Target, an AdoMet activation domain-containing protein from the Bacteroidota/Chlorobiota group: MIRAFTYEFEELGVIPADLYDLMGFEEDLPEPFPEMIAYALSKAPQLFNIRGGFKRFESIEVNLLNETLKLENELFHPSKIVTTQLRKSSAAALFVCTAGEGISNHAAKTTKNDPVLAYIFDVLGSVTVEKAMDNIQMELNHEVKQEGMNISDRYSPGYCNWSVSEQQKLFSLLPKNFCGVTLSASSLMHPIKSISGIIGIGTGLTQKGYQCKWCSDTNCIFRRIKRTK

Starting nanobody: EVQLVESGGGLVQPGGSLRLSCTTSTSISISNIMGWYRQAPGKQRELVASIGFLGPTKYADSMKGRFTISRDNARNTVFLEMNNLTTEDTAVYYCNAQDITPGGQGLQYWGQGTQVTVSS

Co-folded model of the target and the binder:
Amino acid sequence: MIRAFTYEFEELGVIPADLYDLMGFEEDLPEPFPEMIAYALSKAPQLFNIRGGFKRFESIEVNLLNETLKLENELFHPSKIVTTQLRKSSAAALFVCTAGEGISNHAAKTTKNDPVLAYIFDVLGSVTVEKAMDNIQMELNHEVKQEGMNISDRYSPGYCNWSVSEQQKLFSLLPKNFCGVTLSASSLMHPIKSISGIIGIGTGLTQKGYQCKWCSDTNCIFRRIKRTK
Amino acid sequence: EVQLVESGGGLVQPGGSLRLSCTTSTSISISNIMGWYRQAPGKQRELVASIGFLGPTKYADSMKGRFTISRDNARNTVFLEMNNLTTEDTAVYYCNAQDITPGGQGLQYWGQGTQVTVSS
Repeated sequence: MIRAFTYEFEELGVIPADLYDLMGFEEDLPEPFPEMIAYALSKAPQLFNIRGGFKRFESIEVNLLNETLKLENELFHPSKIVTTQLRKSSAAALFVCTAGEGISNHAAKTTKNDPVLAYIFDVLGSVTVEKAMDNIQMELNHEVKQEGMNISDRYSPGYCNWSVSEQQKLFSLLPKNFCGVTLSASSLMHPIKSISGIIGIGTGLTQKGYQCKWCSDTNCIFRRIKRTK
Repeated sequence: EVQLVESGGGLVQPGGSLRLSCTTSTSISISNIMGWYRQAPGKQRELVASIGFLGPTKYADSMKGRFTISRDNARNTVFLEMNNLTTEDTAVYYCNAQDITPGGQGLQYWGQGTQVTVSS
């Protein structure tokens, strides 16, 4: 079963505070960042082409000892953290979401003359695709709850010690060009502001908040970004 | 298709200094984290320093005070200033770029490495 969604930027409720955490600041942004963020938000409605969706799989095999997930004919080796969080899954959804090309094209055009503003547009793209996927995840949760089940948090190749190369396996299970997102041979998604991954489905699952941030905490120079659900 | 190109390695006497540079051919995301890792013969690759777009840095404890990381965002270039070098700093130094923030793609890219040799 496949579901696809589109959003206008204004539907997502992006506010300046959403950018602060990704920029590595907790409370106070020094001047001129608040003014630059307000400017970027004023331009945002014309910069996005937001699409996303998921494909549900009616069964998943999780093996804690081998740290593997099996979906149809694909065997994933995601990591101990991901397999532990998904161990109670009876089904799963694979997802893709994109902010479109426009935000990244605009950031690229801005880089030579105002690299800080280009950075703010780039962060805005990241926030926007995450907000869009939060909405899609809520839709999945609503559907799954009516079936008497729960969902996990979402997990992605490239995070939580899960090799990004396994993104190739993930895309092999999705329709070609799903939601307008393509995958290069090096596992790079196009458009650049795109995300993909897995959500577990099962009666014993809970959403515990975004946990993969502490997987890279020893090498991360930013403070932990909290996700409230 | 993203390429990281290191330069500035070479042979230097103990107590000497070197500056490494790394330029990306194409930026995947402006918000990516860039940094330097090193690998000495028979050892695991280890973090030396990393830097975010706005300037926050992280250094491995053993490099503290001797090494300085910086970046030039307009030119997609990251630098490592290495001072008071010892024979223990002999290694291949690798440039790294990571897009691991929320809304990123979880990608890591590595350069080919540049040899630093500290020897009399």

The site spans several helices and loops. The binder's CDR1 hydrogen-bonds to target Asp122, CDR2 covers a hydrophobic patch including target Phe25, Phe33 and Tyr119, and CDR3 runs past target Glu130, Tyr159 and Met189. Numbering is sequential along each chain, not by an antibody scheme. All structures and outcomes are computed predictions rather than laboratory measurements.

## Round 1

S50A/D99R/L107M ranks about level with the start, which remains the incumbent, or best design so far. In CDR2, Ala50 packs against target Ile221. In CDR3, Arg99 brings positive charge near target Lys193, and Met107 gives up leucine's contacts with target Val164 and Leu188. Gains and losses may cancel in the shifted pose.

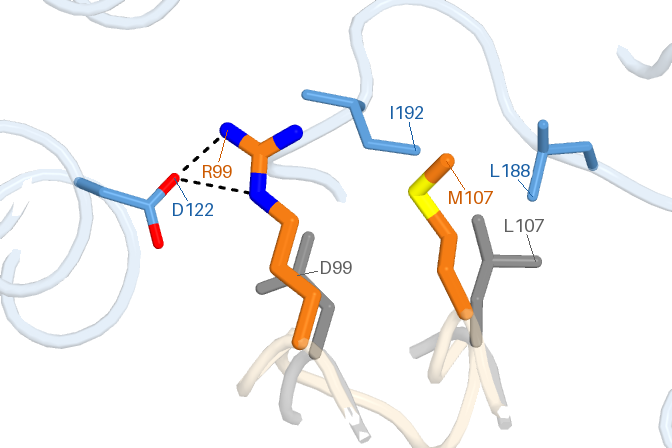
L107M and D99R near target Asp122, Leu188 and Ile192, with the old binder overlaid on the new pose (old side chains gray, new orange, target blue). The close-ups each come from a single predicted structure, whose polar contacts are dashed; the text counts only contacts that most of the models share.

## Round 2

I51L/F53I, in CDR2, ranks far worse. The incumbent's Ile51 only grazes target Ile221, whereas its Phe53 lies against target Pro115 and Tyr119. Losing that aromatic ring is a plausible cause, but the variant has no reliable pose to inspect.

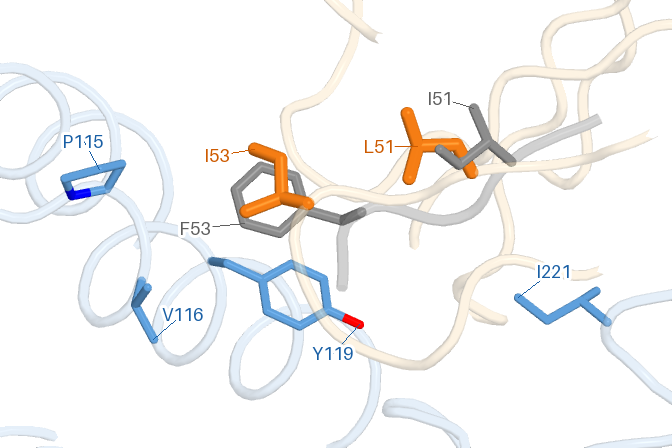
F53I and I51L with target Pro115, Tyr119 and Ile221.

## Round 3

With L54E/D99S/G103F, the design ranks far worse and cannot be placed confidently. Binder Asp99 had little contact, but Leu54 sat among target Met23, Phe25, Phe33 and Tyr119, poor surroundings for a carboxylate. Phenylalanine may also crowd CDR3 where the Gly103 backbone bonded to target Glu130.

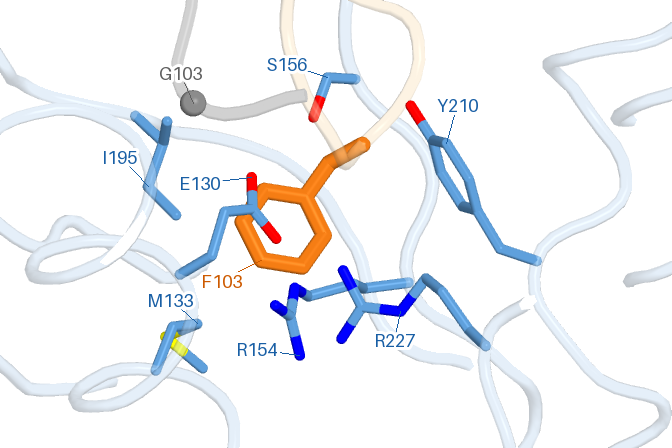
G103F overlaid on the earlier pose, near target Glu130, Met133 and Ile195.

## Round 4

T101L/G104V/G106L ranks worse. The original CDR3 residues each hydrogen-bond through their backbones to target Tyr159. Their replacements pack instead, against target residues including Ile192, Tyr159 and Cys220, and the pose moves. Hydrophobic bulk seems a poor exchange for those bonds.

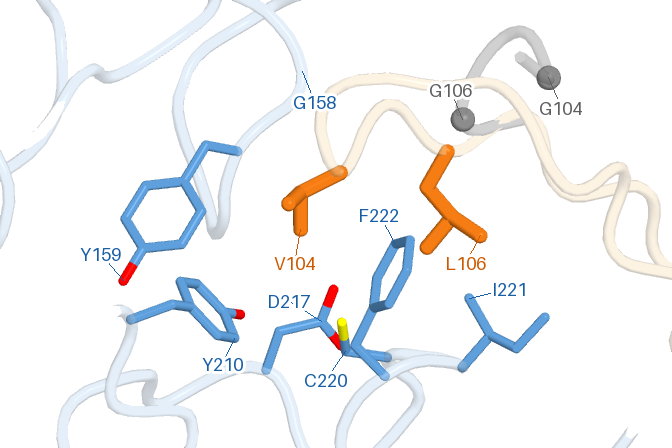
G104V and G106L near target Tyr159, Cys220 and Phe222, old binder overlaid on the new pose.

## Round 5

P56I/D99P/Q108E ranks better and becomes the incumbent. Binder Pro56 only brushed target Ile221, but in the shifted pose Ile56 packs against target Gly24 and Phe25. In CDR3, Pro99 rests on target Tyr159, which aspartate scarcely reached, while Glu108 grazes target Gly158. Added nonpolar packing may explain the gain, though no substitution is tested alone.

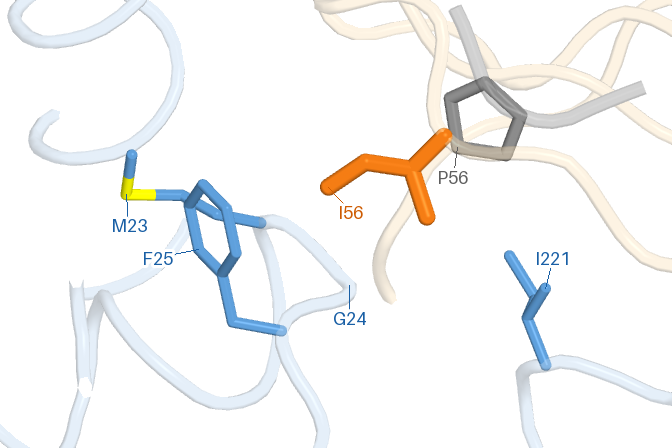
P56I with target Met23, Gly24, Phe25 and Ile221.

## Round 6

S31E/L107K ranks far worse, leaving no trustworthy pose. Ser31 in CDR1 hydrogen-bonds to target Asp122 through both side chain and backbone, so glutamate there would probably be repelled. Lysine also adds charge where binder Leu107 touched the nonpolar target Val164.

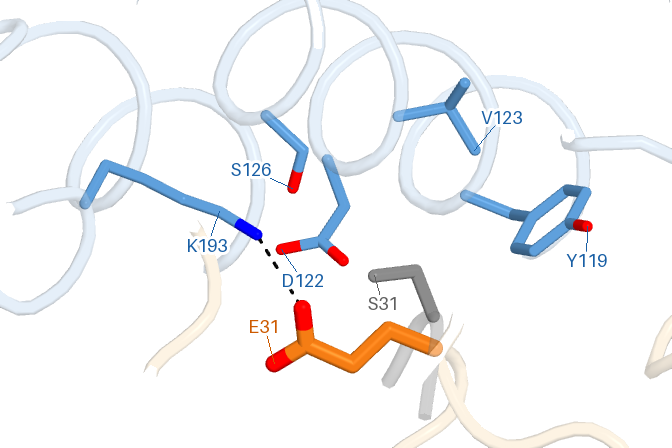
S31E with target Tyr119, Asp122 and Lys193.

## Round 7

S31T/L54E/P102A also ranks far worse, and its placement is uncertain. Glutamate again replaces binder Leu54 at the hydrophobic patch. However, threonine's extra methyl beside target Asp122, or removal of the CDR3 proline from target Phe222, could also matter.

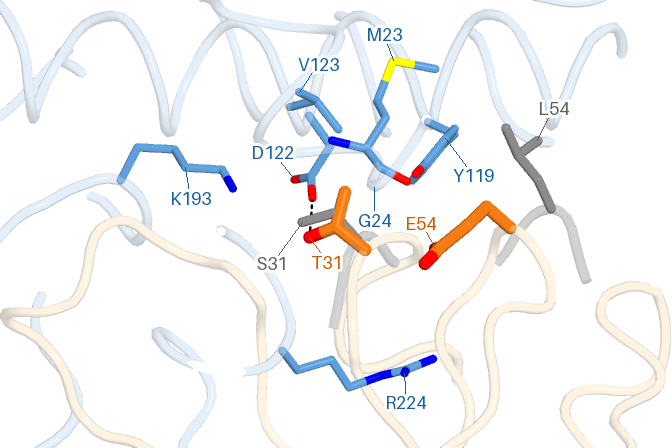
L54E and S31T with target Met23, Tyr119 and Asp122.

## Round 8

The S31R/G104F/Q105H variant ranks far worse. The binder shifts, and Arg31 finds no stable partner to replace serine's bonds to target Asp122. In CDR3, Phe104 reaches target Ile192, but His105 lacks glutamine's hydrogen bonds to target Ser126 and Glu130. The lost polar anchoring probably outweighs the new packing.

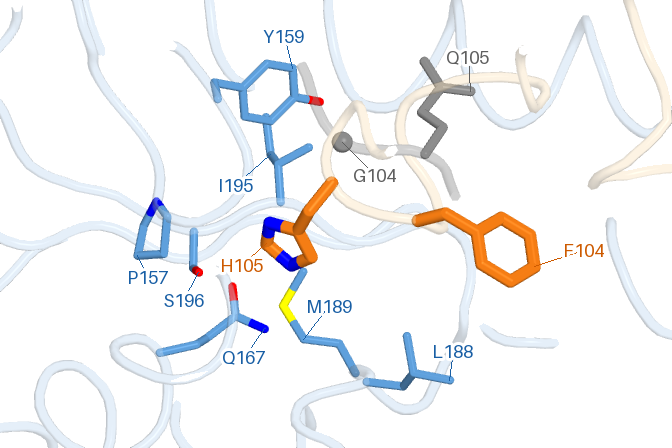
Q105H and G104F near target Tyr159, Met189 and Ile195, old binder overlaid on the new pose.

## Round 9

I33L/T101I ranks far worse. In CDR1, Leu33 barely reaches target Ile221, against which isoleucine packed. In CDR3, position 101 leaves target Leu22 and Glu130 for Ile192, and neighboring binder Ile100 loses target Val123 and Ser126. These modest chemical changes appear to reseat the loop.

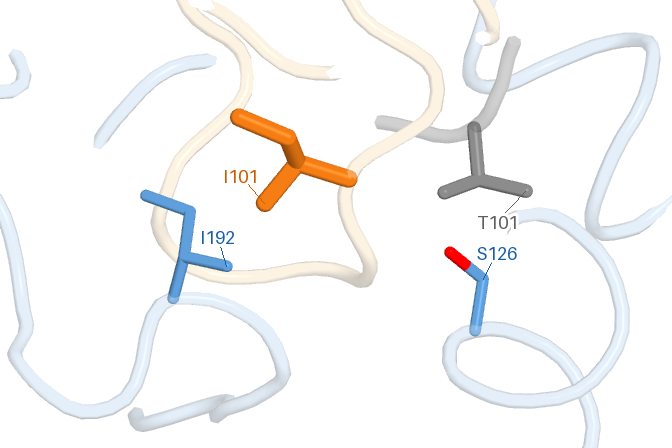
T101I near target Ser126 and Ile192, old binder overlaid on the new pose.

## Round 10

Q105N/L107G ranks better, and both CDR3 substitutions carry forward. Where glutamine bonded to target Ser126 and Glu130, the shorter Asn105 packs against target Leu188 and Met189 and hydrogen-bonds to the latter's backbone. Binder Gly107 surrenders packing on target Val164, while binder Val2 and Glu108 gain it on target Leu188 and Gly158, respectively. Smaller residues may let the loop settle more closely.

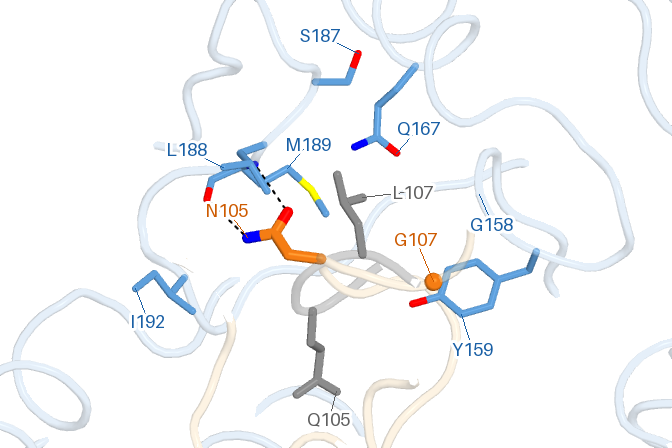
Q105N and L107G with target Gly158, Tyr159, Leu188 and Met189.

## Round 11

Against the new incumbent, L54F/P102D/Y109R ranks far worse. Binder Phe54 keeps leucine's partners, although Ile56 loses target Gly24 and Phe25. In CDR3, Asp102 trades proline's contact with target Phe222 for likely repulsion from target Glu130. Binder Arg109 lacks tyrosine's packing on target Val164 and Leu188 and its bonds to the backbone of target Ser186 and Ser187. Any of these could contribute.

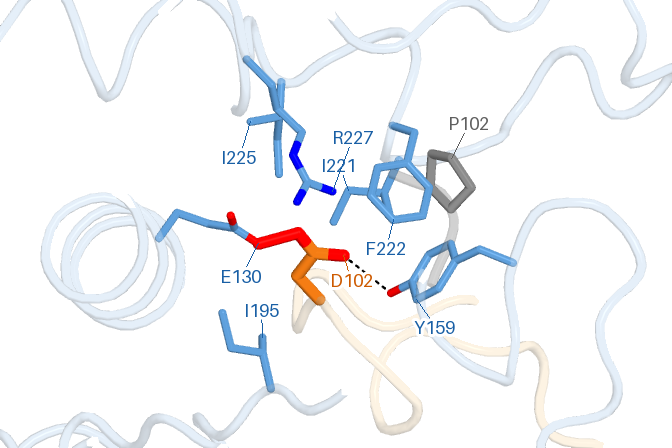
P102D near target Glu130 and Phe222, old binder overlaid on the new pose.

## Round 12

S31I/L54K ranks far worse and yields no dependable pose. Isoleucine removes the binder hydroxyl that bonded to target Asp122, and lysine would bring charge to the aromatic patch around target Phe25. Either could account for the drop.

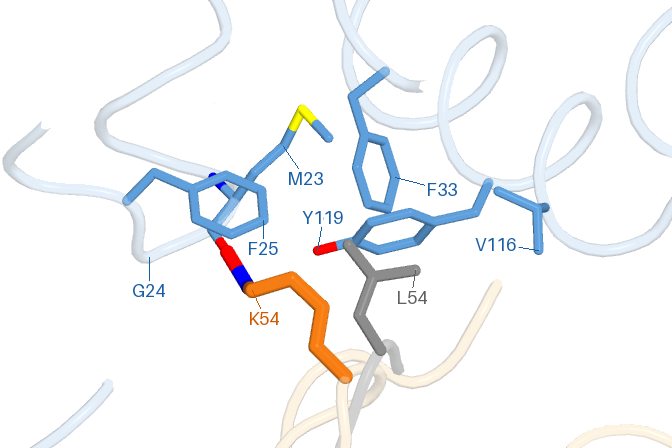
L54K with target Phe25, Phe33 and Tyr119.

## Round 13

With I33T/N105Q/E108Q, the binder ranks worse. Its position 33 makes little contact before or after, and Gln105 retains the bond to target Met189. Binder Gln108, however, loses glutamate's backbone pairing with target Gly158, and binder Gly103 loses its pairing with target Ser196. This suggests a looser fit for CDR3.

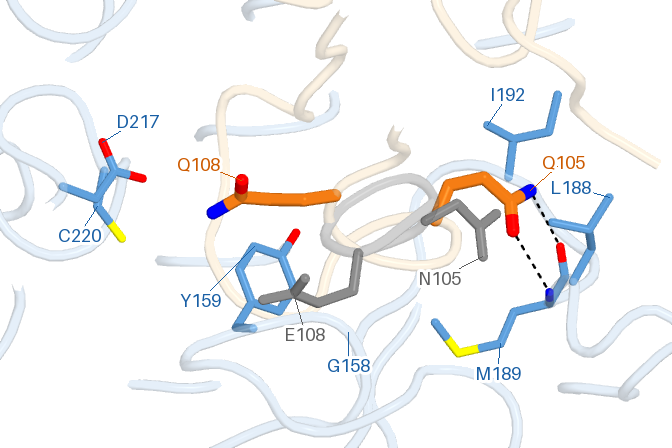
N105Q and E108Q with target Gly158, Leu188 and Met189.

## Round 14

F53Y/K58M/G104L ranks worse. In CDR2, Tyr53 preserves phenylalanine's contacts, but neutral Met58, now against target Arg224, cannot form lysine's salt bridge with target Glu26. Binder Leu104 keeps the backbone bond to target Tyr159 and adds packing, while adjacent Gly103 loses its bond to target Ser196. The missing polar links are plausible causes.

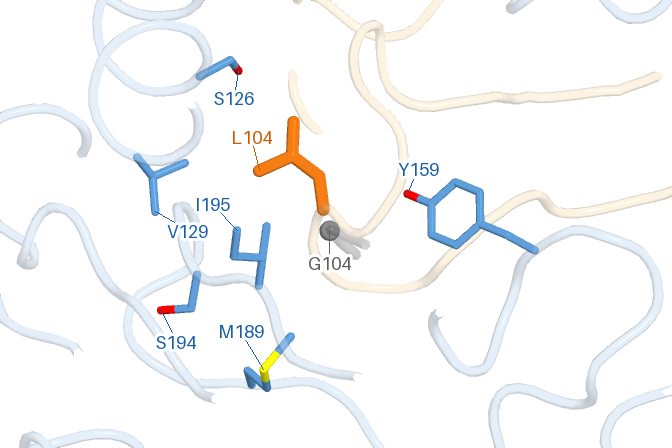
G104L with target Ser126, Tyr159 and Ile195.

## Round 15

I100V/P102A/N105V, all in CDR3, ranks far worse. Binder Val100 no longer packs against target Val123 and Ser126, and Ala102 moves off target Phe222. Binder Val105 still touches target Met189 but has no side-chain amide to bond to its backbone. The pose shifts, suggesting that the original residues together hold the loop in place.

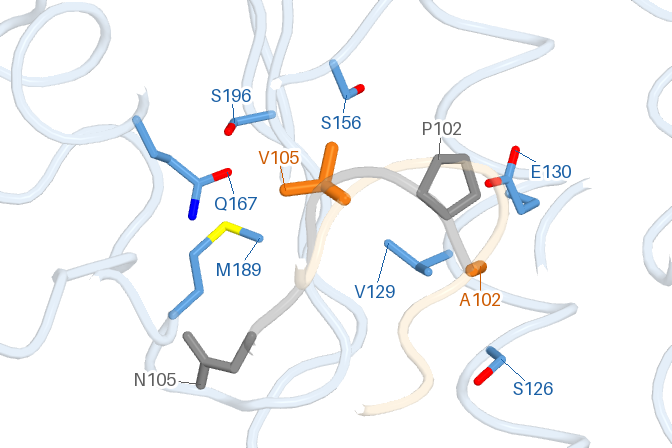
N105V and P102A near target Ser126, Glu130 and Met189, old binder overlaid on the new pose.

## The final design and what the predictions favor

The best design comes from round 10, carries P56I/D99P/Q105N/L107G/Q108E, and ranks far better than the start, with a confidently predicted interface.

Final sequence: EVQLVESGGGLVQPGGSLRLSCTTSTSISISNIMGWYRQAPGKQRELVASIGFLGITKYADSMKGRFTISRDNARNTVFLEMNNLTTEDTAVYYCNAQPITPGGNGGEYWGQGTQVTVSS

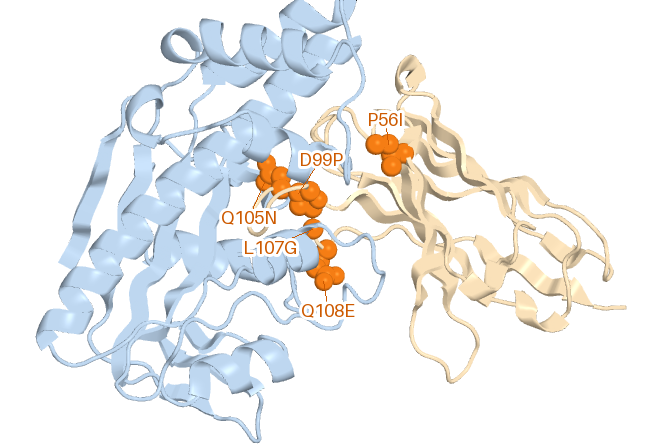
The final complex, with the target pale blue, the binder pale orange, and side chains changed from the start as orange spheres.

Because substitutions come in groups, preferences at single positions are inferences. In CDR1 and CDR2, the predictions favor a small hydrogen-bonding Ser31 facing target Asp122, an aromatic residue at 53, aliphatic residues at 54 and 56 on the hydrophobic patch, and a positive Lys58 opposite target Glu26.

In CDR3, they favor nonpolar packing from Pro99, Ile100 and Pro102, with Thr101 against target Ser126 and Glu130. Binder Gly103, Gly104 and Glu108 supply backbone hydrogen bonds. A short amide at 105, paired with glycine at 107, suits target Met189, and binder Tyr109 offers both a ring and hydrogen bonding near target Leu188.

The predictions disfavor variants that enlarge binder Ser31, charge position 54, put an acid beside target Asp122 or Glu130, or add bulk at binder glycines 103, 104 and 106.